Recognition of an HTH cro/C1-type domain by a minibinder

The surface covered by the binder consisted of short stretches of helix and their adjoining loops on an HTH cro/C1-type domain-containing protein. It mixed arginines and aspartates with neutral polar and hydrophobic side chains. A 94-residue minibinder faced it with four strands and several loops. All structures and binding outcomes described here were predicted by computation, and none was measured.

Target sequence: MNHTELKALRRFFFLDIVDAANLIAGVSARTWQRYEKGTVTIHKDVVEKINKLKQERKEILKKLSAGEVVNINVTAERNEQELTKILISSVSAELIAKS

Starting binder sequence: MSLREEIKKEIEKAIEELEKEGLNPEDGDYVYIDSEQPPPFAIEVFIQSDEEILKKAKKKIKEVVKKYPNAELYVRPINYPEGPALNIHIRLLQ

Here is the predicted structure of the unmutated complex.
Amino acid sequence: MNHTELKALRRFFFLDIVDAANLIAGVSARTWQRYEKGTVTIHKDVVEKINKLKQERKEILKKLSAGEVVNINVTAERNEQELTKILISSVSAELIAKS
Amino acid sequence: MSLREEIKKEIEKAIEELEKEGLNPEDGDYVYIDSEQPPPFAIEVFIQSDEEILKKAKKKIKEVVKKYPNAELYVRPINYPEGPALNIHIRLLQ
């Protein structure tokens, strides 16, 4: 994953730089911007997390397209719950644009 | 020129004025502007500096946004270990 793909995926997930830095990587917005500028190598754990979010978003899209309910897993960590809420918003906007 | 680019240029002018008032990227202050944010926001402005500069930045950017009746300002203050910051979003209404 290169820095251009990271920026595109962050925007696709409806994340600003503050939320992406905090919820995905646990870093400051300045550190996250270094990832997106390509001046610092993107940490392996960040790449893995982005790939998991891509899959989660695909599953949310399938469920919402089928008229199913997407429930927030209340036993998940706070950051995971917030990310799922943001991904639902991103998918909902996509479905509205298609209608 | 798009409305996003017009507002971005006005914000850049406000940042230049702030540099005359003490905002100094060379001394560790930080500014980031992105005019290609996805919905619901169009523009993100991130500023890290001392509290007095952040207060001035908020005021100047608010003055810029007020010129555009279809623009709304959202401000989130953030406390990092290395100093305070503002994350500012500008939403464009249709």

Each mutant was made from the best design so far and compared with it. Residues belong to the binder unless identified as the target's.

1. With E82A, computed binding went down, and the starting design was retained. Loop residue E82 had only grazed target S28, yet the alanine mutant could not be placed reliably. So faint a contact did not readily explain the loss.

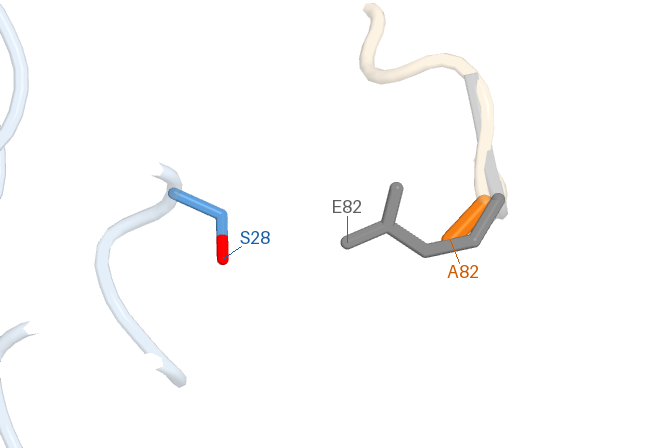
E82A near target S28, overlaid on the earlier design's pose, with the old side chain gray, the new one orange and the target blue. These views use one predicted model apiece and draw its polar contacts as dashes; the text follows the consensus of the predictions, so the two can differ.

2. E44Q improved the modelled interface and was kept. On strand 2, the glutamate had rested against target I17 and hydrogen-bonded to its backbone, but lay close to the negative charge of target D16. Glutamine instead touched that aspartate and formed a hydrogen bond with it. Replacing repulsion with a donor group probably outweighed the lost packing of P38 on target R11 and H89 on target D16.

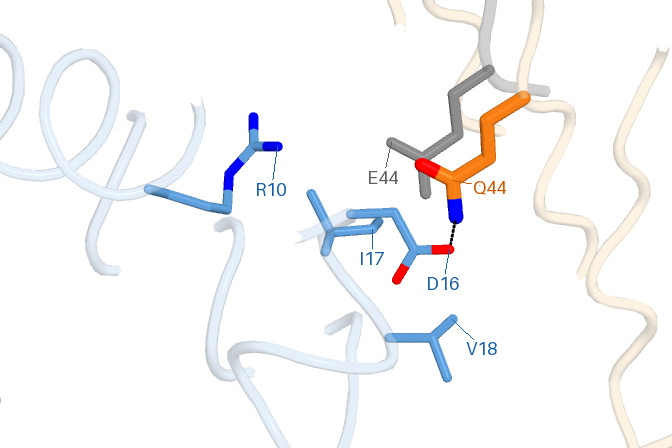
E44Q with target R10, D16, I17 and V18.

3. Computed binding went up with Y30M+D34E, and both strand 1 mutations were carried forward. The flexible methionine preserved the tyrosine's contacts with target R30 and Q33 and added target A29. The longer glutamate formed salt bridges with target R10 and R11, whereas the aspartate by then reached only the latter. Elsewhere, Q48 gained a hydrogen bond to target R30, and P39 left target F14. This mutant alone could not divide the credit between the mutations.

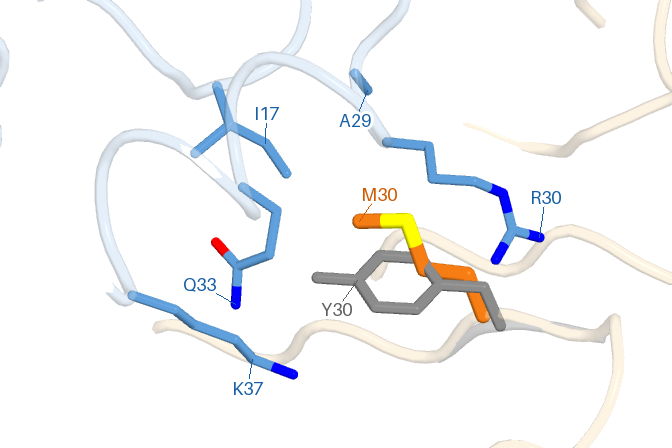
Y30M with target residues including A29, R30 and Q33.

4. E36Q was expected to help and joined the best design so far. The loop glutamate had made a backbone hydrogen bond to target R11, while glutamine only brushed target R11 and D16. These contacts did not explain the gain, though removing negative charge near the target aspartate may have contributed.

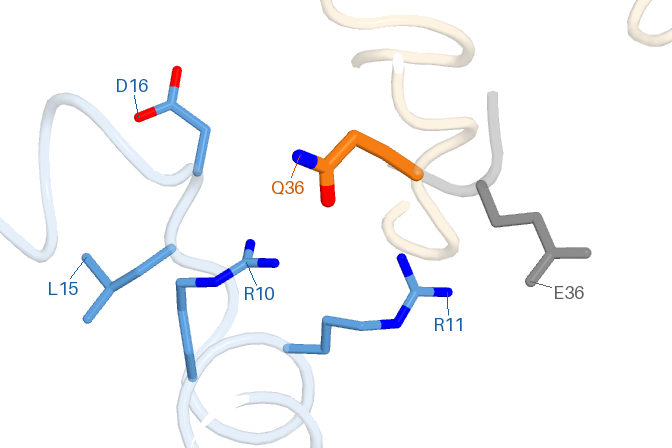
E36Q beside target R10, R11, L15 and D16.

5. Y32F made the modelled interface deteriorate sharply and was dropped. At this strand 1 position, both rings lay against target I17 and Q33. The tyrosine hydroxyl apparently mattered, although the contacts did not reveal why.

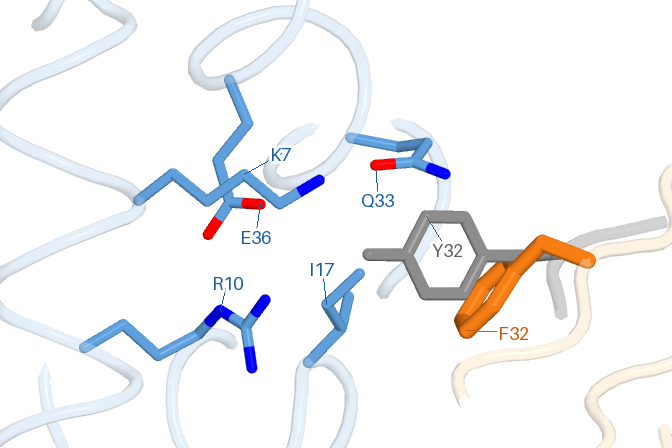
Y32F among target K7, R10, I17, Q33 and E36.

6. Q48M left computed binding about the same and was not adopted. The strand 2 glutamine's hydrogen bond to target R30 gave way to a glancing methionine contact. A new hydrogen bond from Y80 to the backbone of target A29 may have compensated.

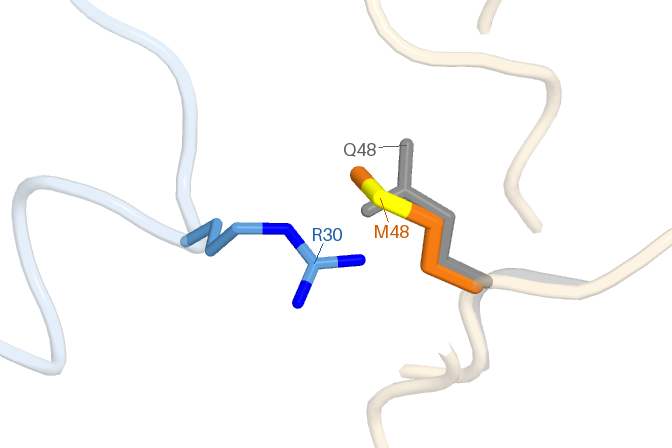
Q48M next to target R30.

7. E34D sent computed binding down, so glutamate stayed. The shorter side chain kept the salt bridge to target R11 but lost the one to target R10, while Q44 gained a hydrogen bond to the backbone of target I17. By reversing one mutation of mutant 3, this comparison suggested that glutamate's extra reach was useful in its own right.

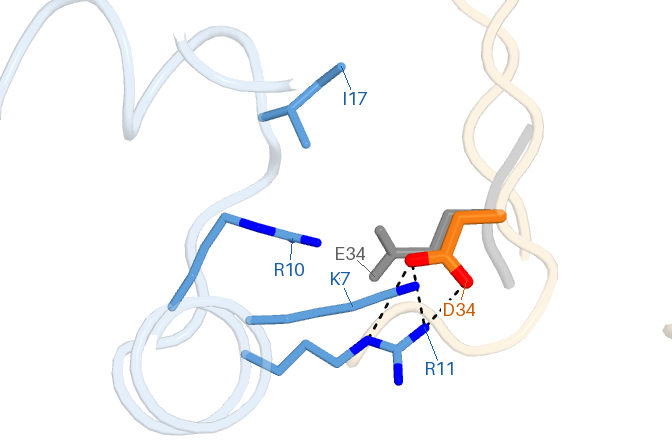
E34D with target K7, R10, R11 and I17.

8. With Y80L, the modelled interface improved, giving a new best design so far. The loop tyrosine had leaned on target S28, but leucine found no lasting partner. Elsewhere, F41 met target D16, Q44 hydrogen-bonded to the backbone of target I17, and D29 replaced G28 in a backbone hydrogen bond to target R30. Q48 lost its bond to that arginine, and I78 loosened from target V18. The benefit was probably indirect, arising from this resettling.

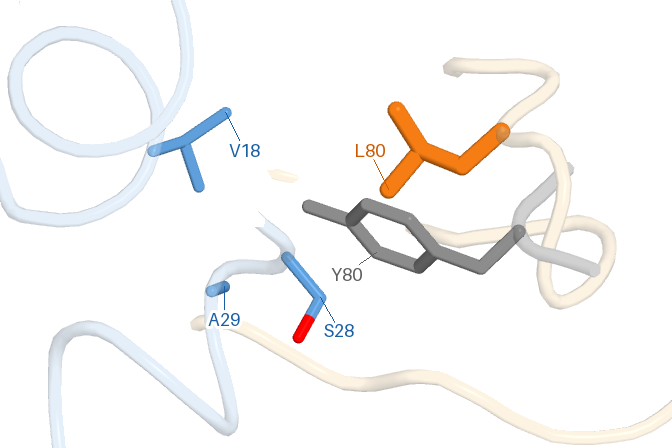
Y80L near target V18, S28 and A29.

9. Y32F, now alongside L80, drove computed binding far down and was again rejected. Tyrosine had covered target I17 and Q33, whereas the phenylalanine mutant had no dependable placement. The repeated loss strengthened the case for the hydroxyl.

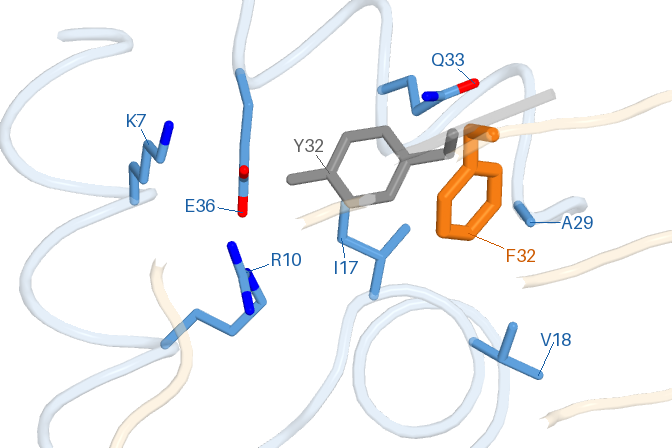
Y32F with target residues including I17, V18, A29 and Q33.

10. Q48M, also repeated alongside L80, was expected to hurt greatly and was discarded. The glutamine no longer held a steady target contact, yet replacing it left the binding arrangement uncertain. Contacts did not explain this, but the contrast with mutant 6 showed how much a mutation's predicted effect can depend on the rest of the design.

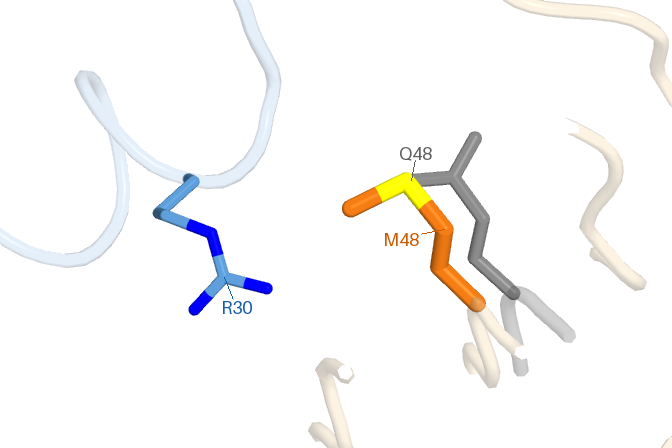
Q48M and target R30.

11. After I78A, the modelled interface deteriorated markedly, and isoleucine was retained. On strand 3 it had lightly touched target V18, while alanine made no persistent contact. N87 also parted from that valine, and S35 lost its backbone hydrogen bond to target R11. New contacts of E82 with target S28 and H89 with target D16 did not compensate. The isoleucine's bulk may have supported neighbouring interface residues.

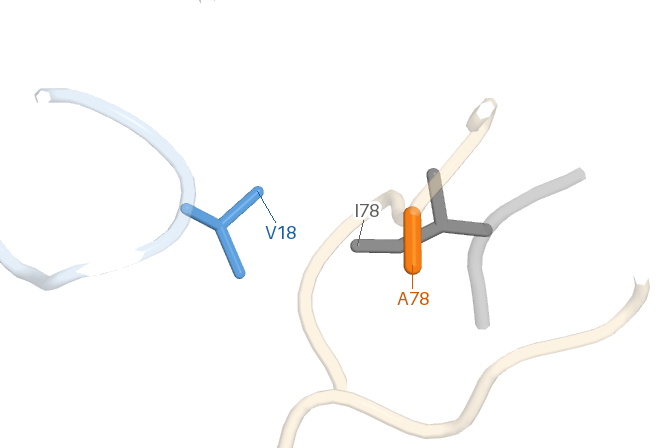
I78A beside target V18.

12. M30V brought computed binding down steeply and was set aside. Methionine had spanned target A29, R30 and Q33, but with valine the binder's position was unresolved. A short, branched side chain probably lacked the reach of either methionine or the original tyrosine.

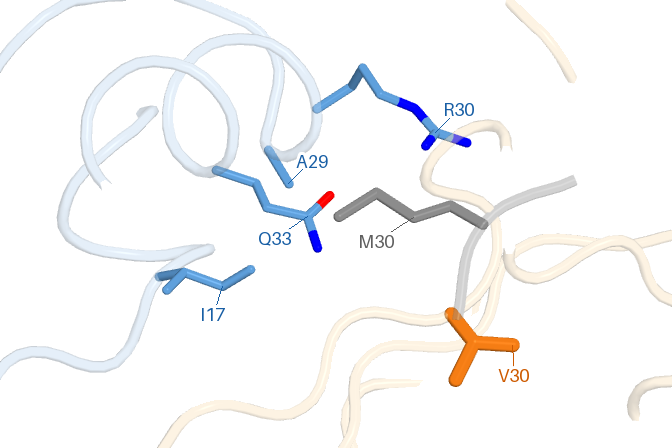
M30V overlaid on the earlier design's pose, with target I17, A29, R30 and Q33.

13. N87Q was expected to hurt severely, so asparagine remained. From strand 4, it had hydrogen-bonded to target D16 and nestled against target V18. The glutamine mutant yielded no trustworthy arrangement, suggesting that the same amide fitted poorly when extended by one carbon.

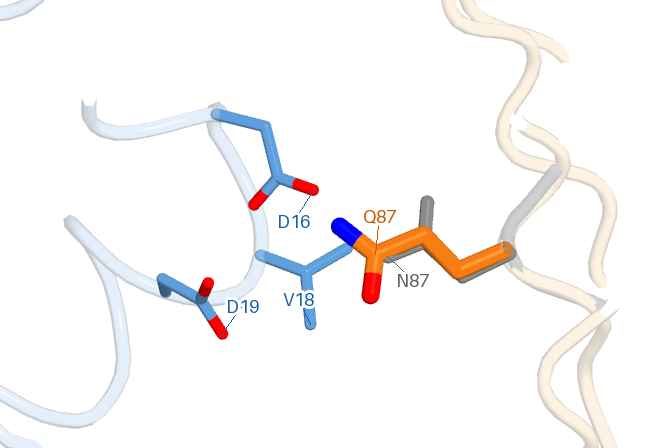
N87Q overlaid on the earlier design's pose, with target D16, V18 and D19.

14. The modelled interface deteriorated greatly with F46V, which was not kept. The strand 2 ring had covered target V18 and A29, whereas valine merely skimmed target I17 and V18. S35 lost its bond to target R11, and P38 replaced P39 and P40 against target F14. V31 gained a backbone hydrogen bond to target Q33 and I78 closed on target V18, but these apparently could not replace the ring's broad hydrophobic surface.

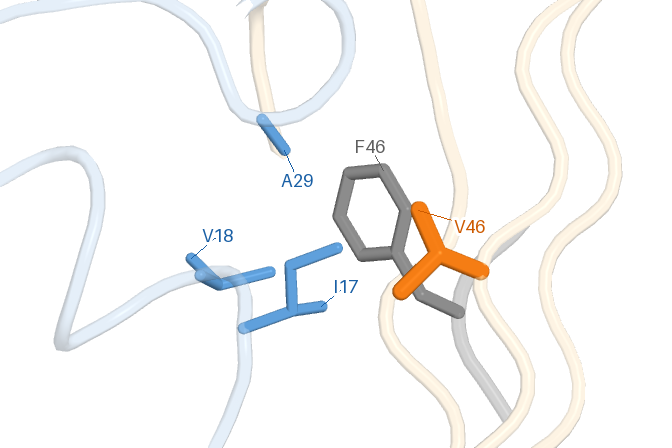
F46V with target I17, V18 and A29.

15. With F41L, computed binding went far down, and phenylalanine stayed. This loop residue had lain against target D16, but leucine held no stable contact. Again P38 replaced P39 and P40 at target F14, and G28 regained its backbone hydrogen bond to target R30. The ring may have helped to position the proline-rich loop.

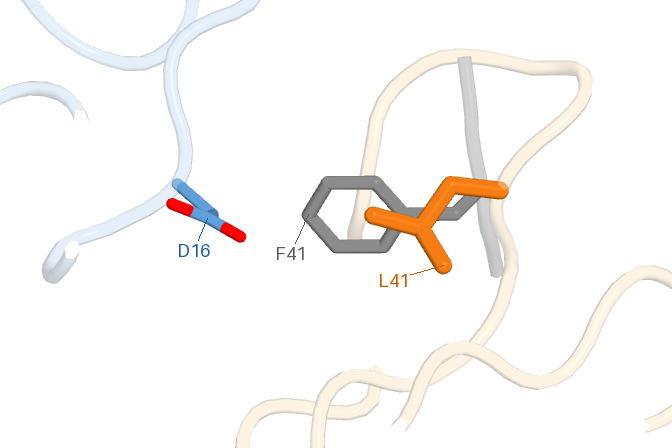
F41L next to target D16.

16. Y32D was expected to hurt badly and was rejected. The contacts with target I17 and Q33 gave way to a complex that could not be modelled with confidence. Together with the phenylalanine mutants, this suggested that neither a small charged group nor a bare ring could substitute for tyrosine.

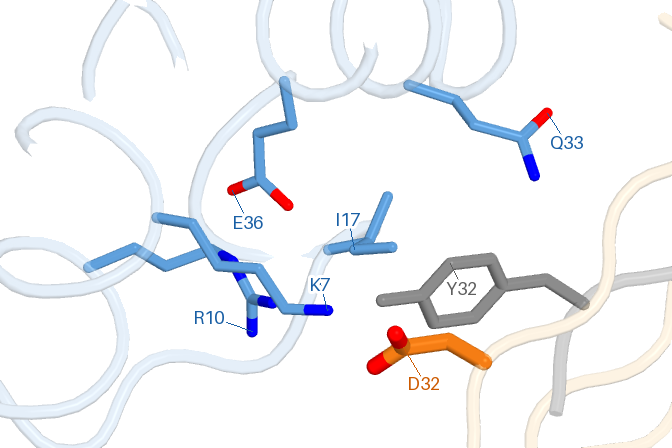
Y32D among target K7, R10, I17, Q33 and E36.

The best design overall was mutant 8, which carried Y30M+D34E+E36Q+E44Q+Y80L. Its computed binding was far better than that of the starting design, and its interface was predicted with confidence.

Final binder sequence: MSLREEIKKEIEKAIEELEKEGLNPEDGDMVYIESQQPPPFAIQVFIQSDEEILKKAKKKIKEVVKKYPNAELYVRPINLPEGPALNIHIRLLQ

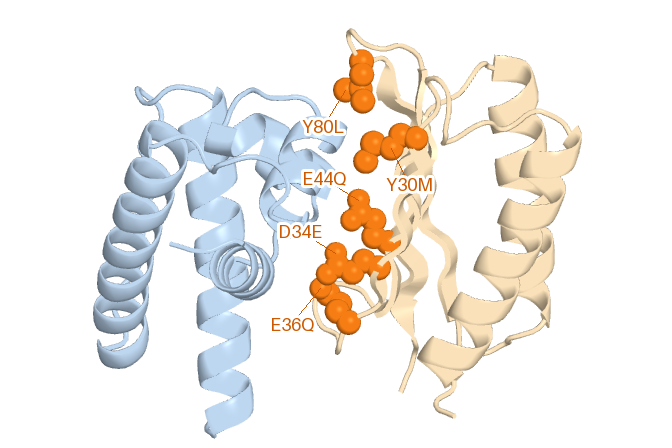
The whole final complex, with the target pale blue, the binder pale orange and side chains that differ from the start as orange spheres.

At the target's charged patches, the predictions favored polar side chains of matching length. E34 reached both target R10 and R11. The hydrogen-bonding groups of Q44, N87 and H89 surrounded target D16, and R76 paired with target D19, although H89 and R76 were never varied. For packing, the predictions favored large side chains: tyrosine at 32 over target I17 and Q33, methionine at 30 along target A29, R30 and Q33, phenylalanine at 46 over target V18 and A29, and another phenylalanine at 41 against target D16.

Where direct contact was faint or absent, the predictions still favored Q36, Q48, I78, L80 and E82, so such positions could not be assumed free to vary. They argued against placing an acid beside target D16, shortening E34, lengthening N87, removing the hydroxyl of Y32, and putting small side chains at positions 30, 32, 46 or 78.